Designing an antibody against a 2Fe-2S iron-sulfur cluster-binding protein

The target, a 2Fe-2S iron-sulfur cluster-binding protein from Aquamicrobium sp., has this sequence: MATKTITVTDIDSKEYEVELIDGQSLMEVMRDSGLSVLATCGGTCSCATCHVYLDGEWPEHLTVPGGEELDILEGTGQYEPGRSRLSCQIPCAEVEGGRLTVAPD

The starting antibody Fv has these heavy and light chains: VH: EVKLLESGGGLVQPGGSQKLSCAASGFPVSLYRMSWVRQAPGKGLEWIGEINYVRDTTNYTPSLKDKFIISRDNAKNTLYLQMSKVRSEDTALYYCARVFAGSFDYWGQGTTLTVSS VL: DIVMTQAAFSNPVTLGTSASISCRSSKSVSEFLGIRKLYWYLQKPGQSPQLLIYQASNRASGVPDRFSSSGSGTDFTLRISRVEAEDVGVYYCAQRDGDPSTFGGGTKLEIK

Modelled complex:
Amino acid sequence: MATKTITVTDIDSKEYEVELIDGQSLMEVMRDSGLSVLATCGGTCSCATCHVYLDGEWPEHLTVPGGEELDILEGTGQYEPGRSRLSCQIPCAEVEGGRLTVAPD
Amino acid sequence: EVKLLESGGGLVQPGGSQKLSCAASGFPVSLYRMSWVRQAPGKGLEWIGEINYVRDTTNYTPSLKDKFIISRDNAKNTLYLQMSKVRSEDTALYYCARVFAGSFDYWGQGTTLTVSS
Amino acid sequence: DIVMTQAAFSNPVTLGTSASISCRSSKSVSEFLGIRKLYWYLQKPGQSPQLLIYQASNRASGVPDRFSSSGSGTDFTLRISRVEAEDVGVYYCAQRDGDPSTFGGGTKLEIK
Repeated sequence: MATKTITVTDIDSKEYEVELIDGQSLMEVMRDSGLSVLATCGGTCSCATCHVYLDGEWPEHLTVPGGEELDILEGTGQYEPGRSRLSCQIPCAEVEGGRLTVAPD
Repeated sequence: EVKLLESGGGLVQPGGSQKLSCAASGFPVSLYRMSWVRQAPGKGLEWIGEINYVRDTTNYTPSLKDKFIISRDNAKNTLYLQMSKVRSEDTALYYCARVFAGSFDYWGQGTTLTVSS
Repeated sequence: DIVMTQAAFSNPVTLGTSASISCRSSKSVSEFLGIRKLYWYLQKPGQSPQLLIYQASNRASGVPDRFSSSGSGTDFTLRISRVEAEDVGVYYCAQRDGDPSTFGGGTKLEIK
């Protein structure tokens, strides 16, 4: 059984390969790998702490933020339609691979 | 500065059709969700519907979804409300509003539609 | 539809004193990542509505700090300290948690 991974460009501009774990979000696996994402979107003033840009080709349903997520993303001032997502809202189980970039805070 | 200006109101007979326009300036309508909200004379505010710029999807108050169509023309920076089969209860002041972070942060002055027999 | 209930009139208020305006929803307004989709608008006489409070507790740009909001679940309150003559108008709460978005019936603030 092959382990699924994603490639993440962190804020240091370096690429990291992150193992996907079913039952977790992309934010959780990136945070637990030591990358520059935080789980504090629900507890602090910065709801953009798990904001990422999806790079290259992704399934269309993964590129569309929900309405509530969009409210948060628009407030960041760094929202890019079609690319921006909150990584806490993407379950690893829905991802087969891909590339993403952690958004600057 | 952000401005919204509605137009196209006036007197319409029951069963008729009307198209309202909302000219936007100071921001591109292609990058914001936009809503229509109406206010019947002496009454409160009623949300009509919204167009989402992410996929140009629309959403409406259920009782209005078969009568009203929201569209936009990004080249003209203009939002539209197409109304059909209007009835006397559609008499109202019609506002367009910009949506940002879930709020209606800018409103136009409104345009009045009057439906008479 | 989520029904938002407001009294049509506040108790008349003396200038310089505080006022409170209540809003009750027929269904709990849920929290998503710390955000509650509850909004307050003021419509002054003869004017378009203007945003006062967004996402339950944040003041819109240019809104004085004498306006504040509190509440969760089904009960929300807008507070206005040191009421001024310019505060006269109709205050609407609105929810955008359920579909469709709905407004309360509006509460008219009156000065004694």

The site centers on an acidic, helical stretch of the target: Glu68, Glu69, Leu70, Asp71, Ile72 and Glu74. Around it lie Glu60 and Gln89, along with the loop residues Val64, Pro65, Tyr79 and Pro81.

All structures and binding outcomes here are computed by a predictive model rather than measured. Residues are numbered sequentially along each chain, not by an antibody scheme. Each design mutates the best one so far, the incumbent, and is compared with it.

1. Problem: What does heavy-chain R33S do to the starting design? Solution: The mutant is expected to be a much weaker binder. Arg33, in CDR-H1, rests against the target's Leu70 and forms salt bridges with Asp71 and Glu74. With serine, the model cannot place the antibody reliably, probably because a short, neutral side chain supplies neither the reach nor the charge. Arg33 stays.

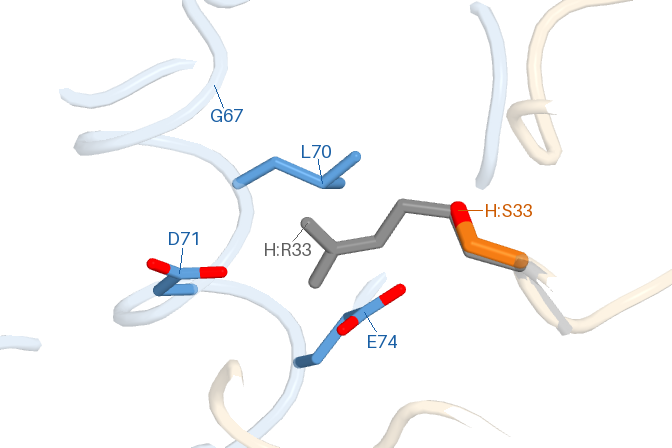
Heavy-chain R33S laid onto the earlier pose, with the old side chain gray, the new one orange and target Leu70, Asp71 and Glu74 blue. Throughout, dashed lines are the polar contacts of just the one model drawn; the text counts only contacts that most of the models share.

2. Problem: How does heavy-chain A101H fare? Solution: By the model, it is far less likely to bind. Ala101, in CDR-H3, hydrogen-bonds through its backbone to the target's Glu74, and the histidine version yields no dependable complex. A backbone bond requires a close approach, which a bulky ring may obstruct. Alanine is retained.

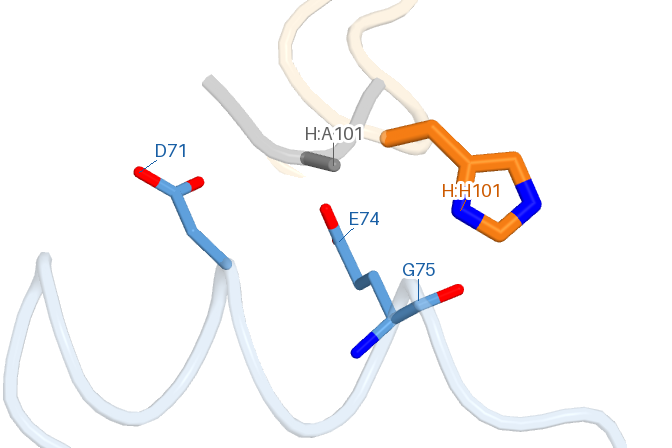
Heavy-chain A101H with target Asp71, Glu74 and Gly75.

3. Problem: What happens with light-chain F32K? Solution: This design is expected to be a stronger binder and becomes the incumbent. Phe32, in CDR-L1, lies against the target's Glu68, Glu69, Ile72 and Gln89, whereas lysine touches only Glu68. Light-chain Leu33 and Ile35 also gain contact with Glu68, and Ile35 with Asp71, while heavy-chain Tyr53 loses its hydrogen bond to Glu74. Positive charge may suit the acidic surroundings, but no new salt bridge appears, so the cause is uncertain.

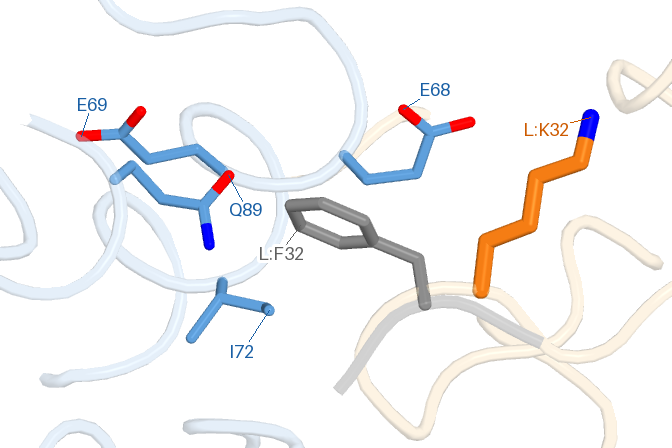
Light-chain F32K with target Glu68, Glu69, Ile72 and Gln89.

4. Problem: What follows from heavy-chain Y53K? Solution: A much weaker binder is expected. In the incumbent, Tyr53 of CDR-H2 hydrogen-bonds to the target's Tyr79. Lysine leaves the binding position unresolved, suggesting that a flexible, charged chain cannot replace a rigid ring and its hydroxyl, even on an acidic target. Tyr53 remains.

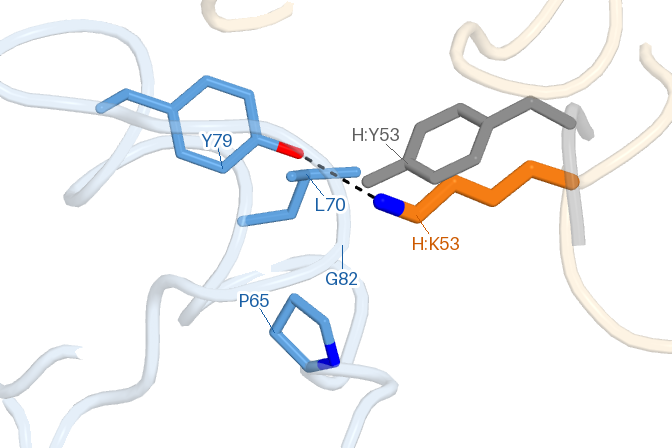
Heavy-chain Y53K with target Pro65, Leu70 and Tyr79.

5. Problem: Where does light-chain I35K leave the design? Solution: It is less likely to bind, by the model. Ile35, in CDR-L1, nestles against the target's Glu68, Asp71 and Ile72, and the lysine mutant has no trustworthy docking. Despite the neighboring acids, the greasy contact with Ile72 may matter more than added charge. The incumbent stands.

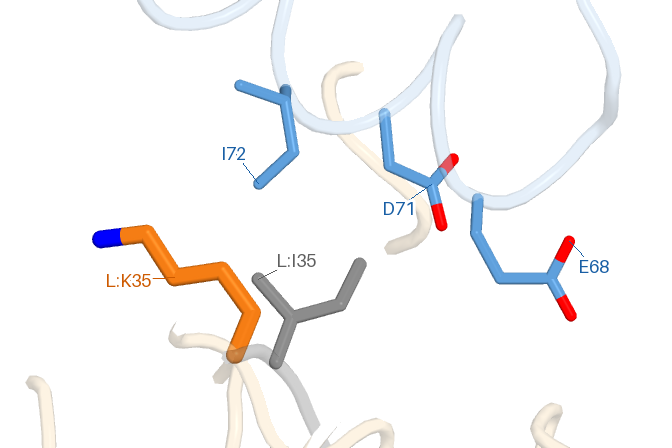
Light-chain I35K with target Glu68, Asp71 and Ile72.

6. Problem: What do light-chain L33R and Y39H do together? Solution: The pair is expected to make a far weaker binder. Leu33 covers the target's Glu68, Glu69, Ile72 and Gln89, while Tyr39 only grazes Asp71. With both mutated, the model settles on no convincing arrangement. Losing leucine's nonpolar surface is a plausible cause, but this design cannot separate the two mutations. Neither is kept.

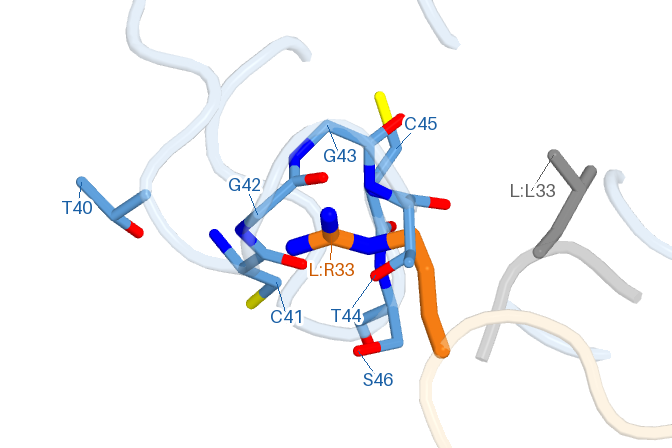
Light-chain L33R laid onto the earlier pose, with target residues Thr40 through Ser46.

7. Problem: How does heavy-chain V54I compare? Solution: By the model, this design is more likely to bind, and it takes over as incumbent. Valine at this CDR-H2 position touches only the target's Val64, but isoleucine also reaches Pro65 and Leu70. The extra carbon appears to fill out a hydrophobic patch. Heavy-chain Tyr53 regains its hydrogen bond to Glu74, although heavy-chain Leu31 leaves Pro81 and light-chain Ile35 leaves Asp71.

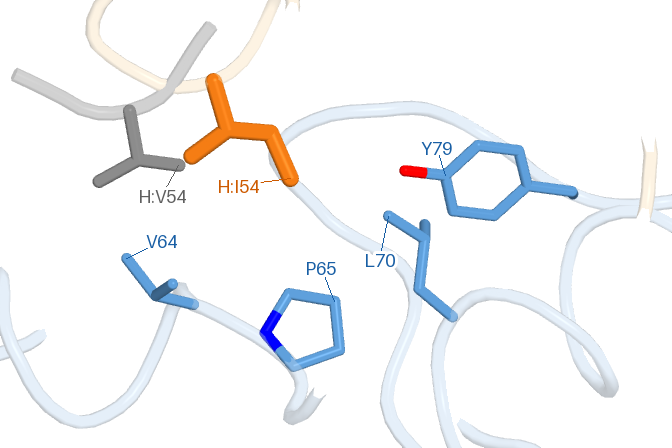
Heavy-chain V54I with target Val64, Pro65, Leu70 and Tyr79.

8. Problem: What comes of heavy-chain G102P? Solution: The result is expected to be a much weaker binder. Gly102, in CDR-H3, makes a backbone hydrogen bond to the target's Asp71. Proline, which has no backbone NH and adds a rigid ring, merely presses against that residue. Heavy-chain Tyr53 also loses its bond to Glu74, and heavy-chain Arg55 its contact with Glu60. A new salt bridge from light-chain Lys32 to Glu68 evidently does not compensate, so glycine stays.

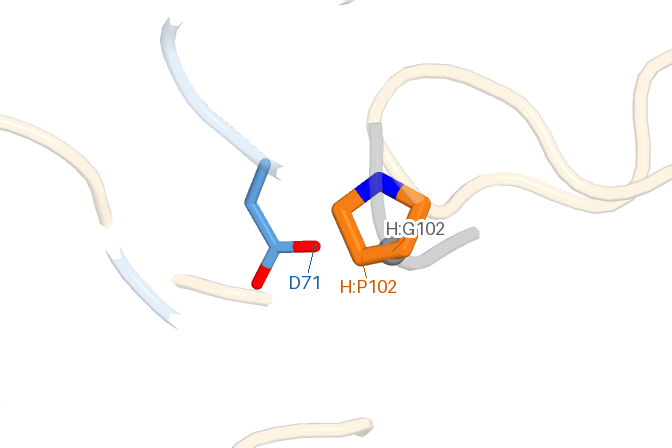
Heavy-chain G102P with target Asp71.

9. Problem: What is the effect of heavy-chain S103K with light-chain K37R? Solution: Together they give what is expected to be a stronger binder, the new incumbent. Heavy-chain position 103 makes no consistent target contact as serine or lysine. Light-chain Arg37, in CDR-L1, keeps lysine's salt bridges to the target's Glu68 and Asp71. Arginine's broad charged group might hold these acids better, or Lys103 might add long-range attraction. The unchanged contacts do not explain the gain, and neither mutation can be credited alone.

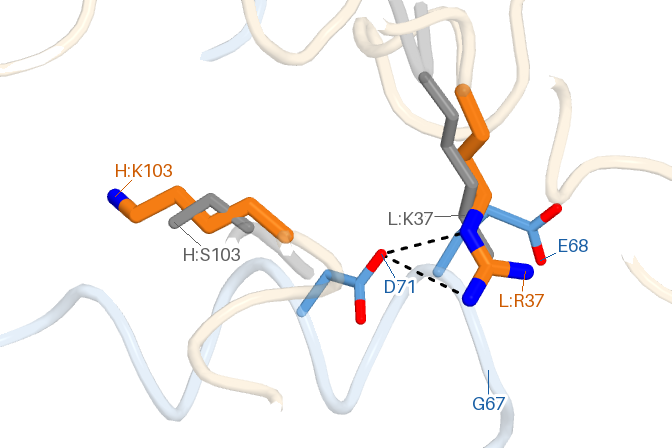
Light-chain K37R and heavy-chain S103K with target Gly67, Glu68 and Asp71.

10. Problem: How does light-chain L33N perform? Solution: The model makes it less likely to bind. Leucine's firm contact with the target's Glu68, Glu69, Ile72 and Gln89 gives way to glancing touches on Thr44, Ser46, Cys47, Ile72 and Gln89. Light-chain Ile35 also loses Glu68, though light-chain Arg37 gains a hydrogen bond to that residue's backbone. Together with design 6, this suggests that the position prefers a hydrophobic side chain. Leu33 is kept.

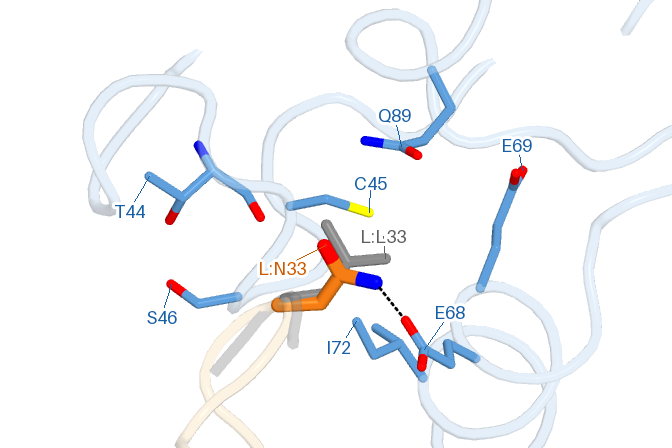
Light-chain L33N with target Thr44, Ser46, Glu68, Glu69, Ile72 and Gln89.

11. Problem: What about light-chain K32F combined with light-chain D97S? Solution: This design is about as likely to bind as the incumbent, by the model. Phe32 again spreads over the target's Glu68, Glu69, Ile72 and Gln89, while light-chain Leu33 and Ile35 lose contact with Glu68. In CDR-L3, Asp97 sits near the like-charged Glu68, and serine only brushes it. Removing that apparent repulsion brings no net gain in this pairing, and the incumbent holds.

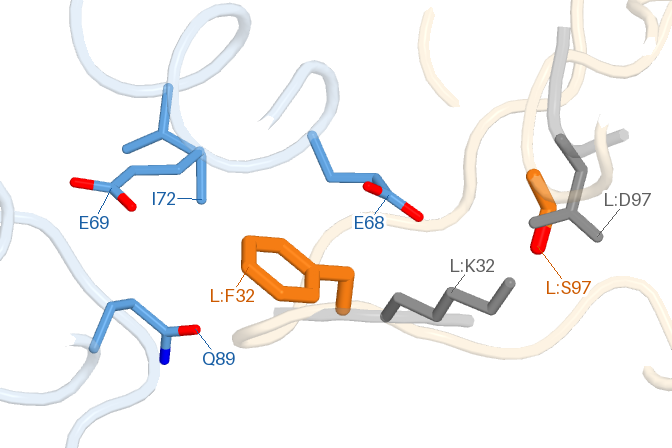
Light-chain K32F and D97S with target Glu68, Glu69, Ile72 and Gln89.

12. Problem: And light-chain K32F alone? Solution: It is expected to be neither a stronger nor a weaker binder. Phenylalanine recovers the same broad contacts, but light-chain Leu33 trades the target's Glu68 and Glu69 for Cys88, and light-chain Ile35 loses Glu68. These shifts may cancel out. Lysine's advantage in design 3 thus seems to depend on the rest of the antibody, and comparison with design 11 suggests D97S does little. Lys32 is carried forward.

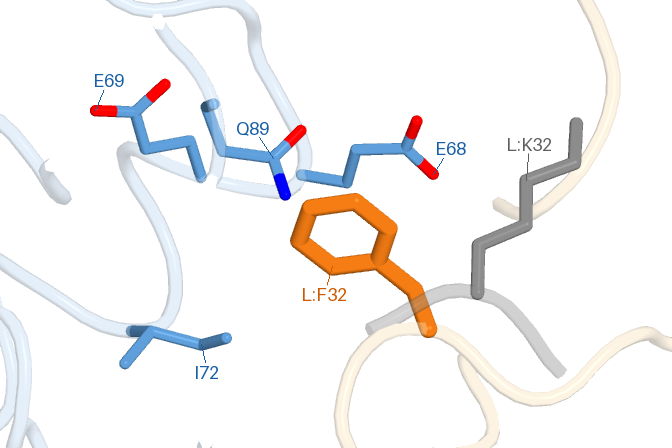
Light-chain K32F with target Glu68, Glu69, Ile72 and Gln89.

13. Problem: What does light-chain R37N change? Solution: A weaker binder is expected. Arginine forms salt bridges with the target's Glu68 and Asp71, while the shorter, uncharged asparagine hardly reaches either. Since lysine also makes these bridges, length and positive charge appear to be what the position needs. Arg37 stays.

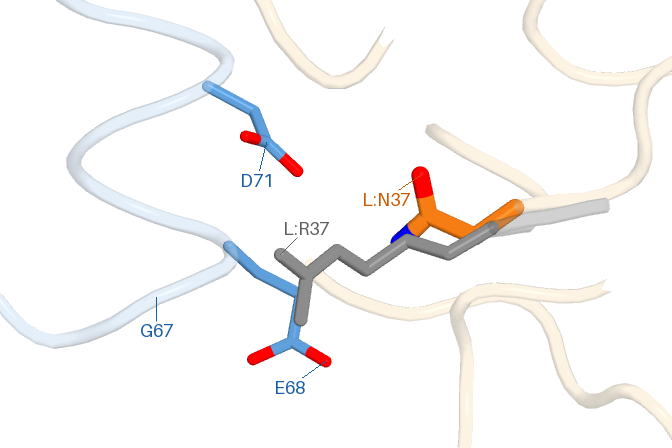
Light-chain R37N with target Gly67, Glu68 and Asp71.

14. Problem: How does light-chain G34F turn out? Solution: By the model, the likelihood of binding is essentially unchanged. Gly34, in CDR-L1, has no lasting contact with the target, and phenylalanine reaches Thr40. The ring seems to fit, but a contact outside the main site apparently adds little. The mutation is not adopted.

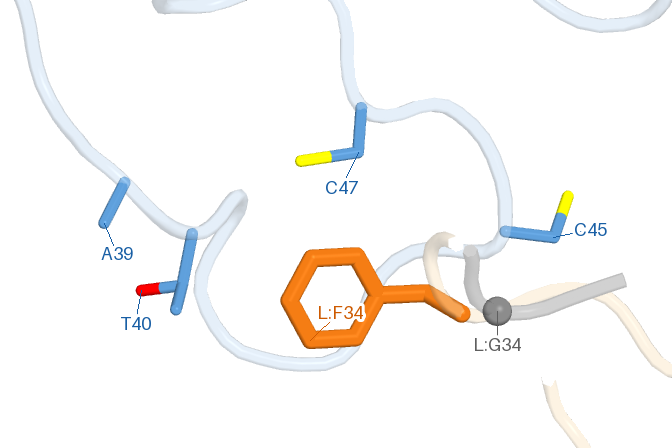
Light-chain G34F with target Ala39, Thr40, Cys45 and Cys47.

15. Problem: What does heavy-chain G102Y do? Solution: It is expected to be a far weaker binder. Glycine bonds through its backbone to the target's Asp71, whereas tyrosine leaves the model without a credible complex. Considered alongside proline, this suggests that the close approach to Asp71 depends on glycine's small size or flexibility. The incumbent is unchanged.

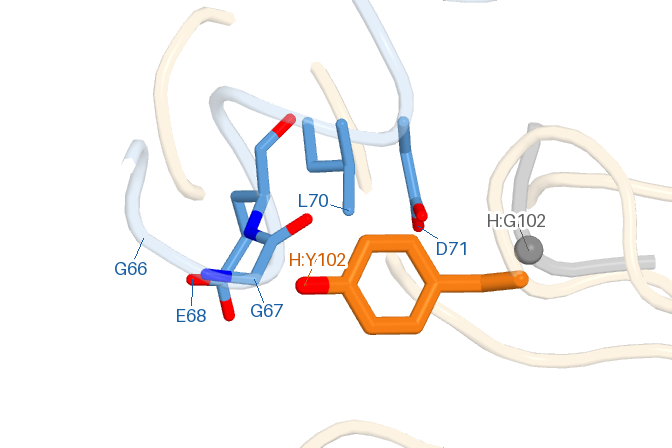
Heavy-chain G102Y laid onto the earlier pose, with target Gly67, Glu68, Leu70 and Asp71.

The best overall is design 9, which carries heavy-chain V54I and S103K with light-chain F32K and K37R. It is expected to be a much stronger binder than the start, although the model is only moderately confident of its interface.

Its sequence is: VH: EVKLLESGGGLVQPGGSQKLSCAASGFPVSLYRMSWVRQAPGKGLEWIGEINYIRDTTNYTPSLKDKFIISRDNAKNTLYLQMSKVRSEDTALYYCARVFAGKFDYWGQGTTLTVSS VL: DIVMTQAAFSNPVTLGTSASISCRSSKSVSEKLGIRRLYWYLQKPGQSPQLLIYQASNRASGVPDRFSSSGSGTDFTLRISRVEAEDVGVYYCAQRDGDPSTFGGGTKLEIK

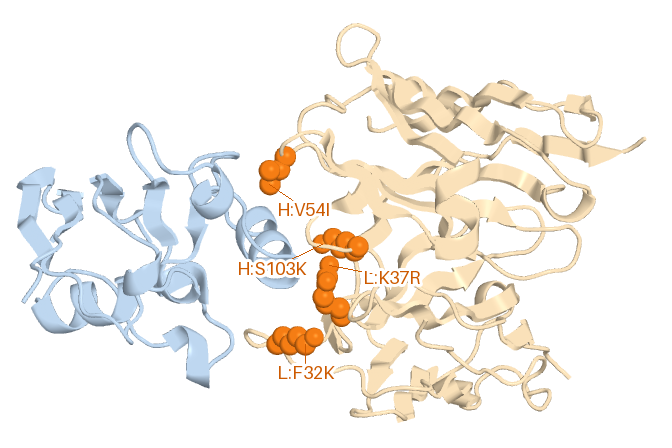
The final complex, with the target pale blue, the antibody pale orange and side chains that differ from the start as orange spheres.

What does this target want from a binder? The predictions favor long, positive side chains positioned to pair with its acids: heavy-chain Arg33 at Asp71 and Glu74, and light-chain Arg37 at Glu68 and Asp71. Heavy-chain Arg55 also pairs with Glu60, though it is never mutated here. Small residues are favored at heavy-chain 101 and 102, where the backbone bonds to Glu74 and Asp71.

Around that core, the model prefers heavy-chain Tyr53 bonding to Glu74 and Tyr79, heavy-chain Ile54 on the Val64, Pro65 and Leu70 patch, and hydrophobic light-chain Leu33 and Ile35 against Ile72. Light-chain positions 32, 34 and 97 look more forgiving. The predictions argue against replacing the salt-bridging arginines with short neutral residues, putting bulk or proline at the tip of CDR-H3, and swapping those tyrosine or hydrophobic contacts for charge simply because the target is acidic.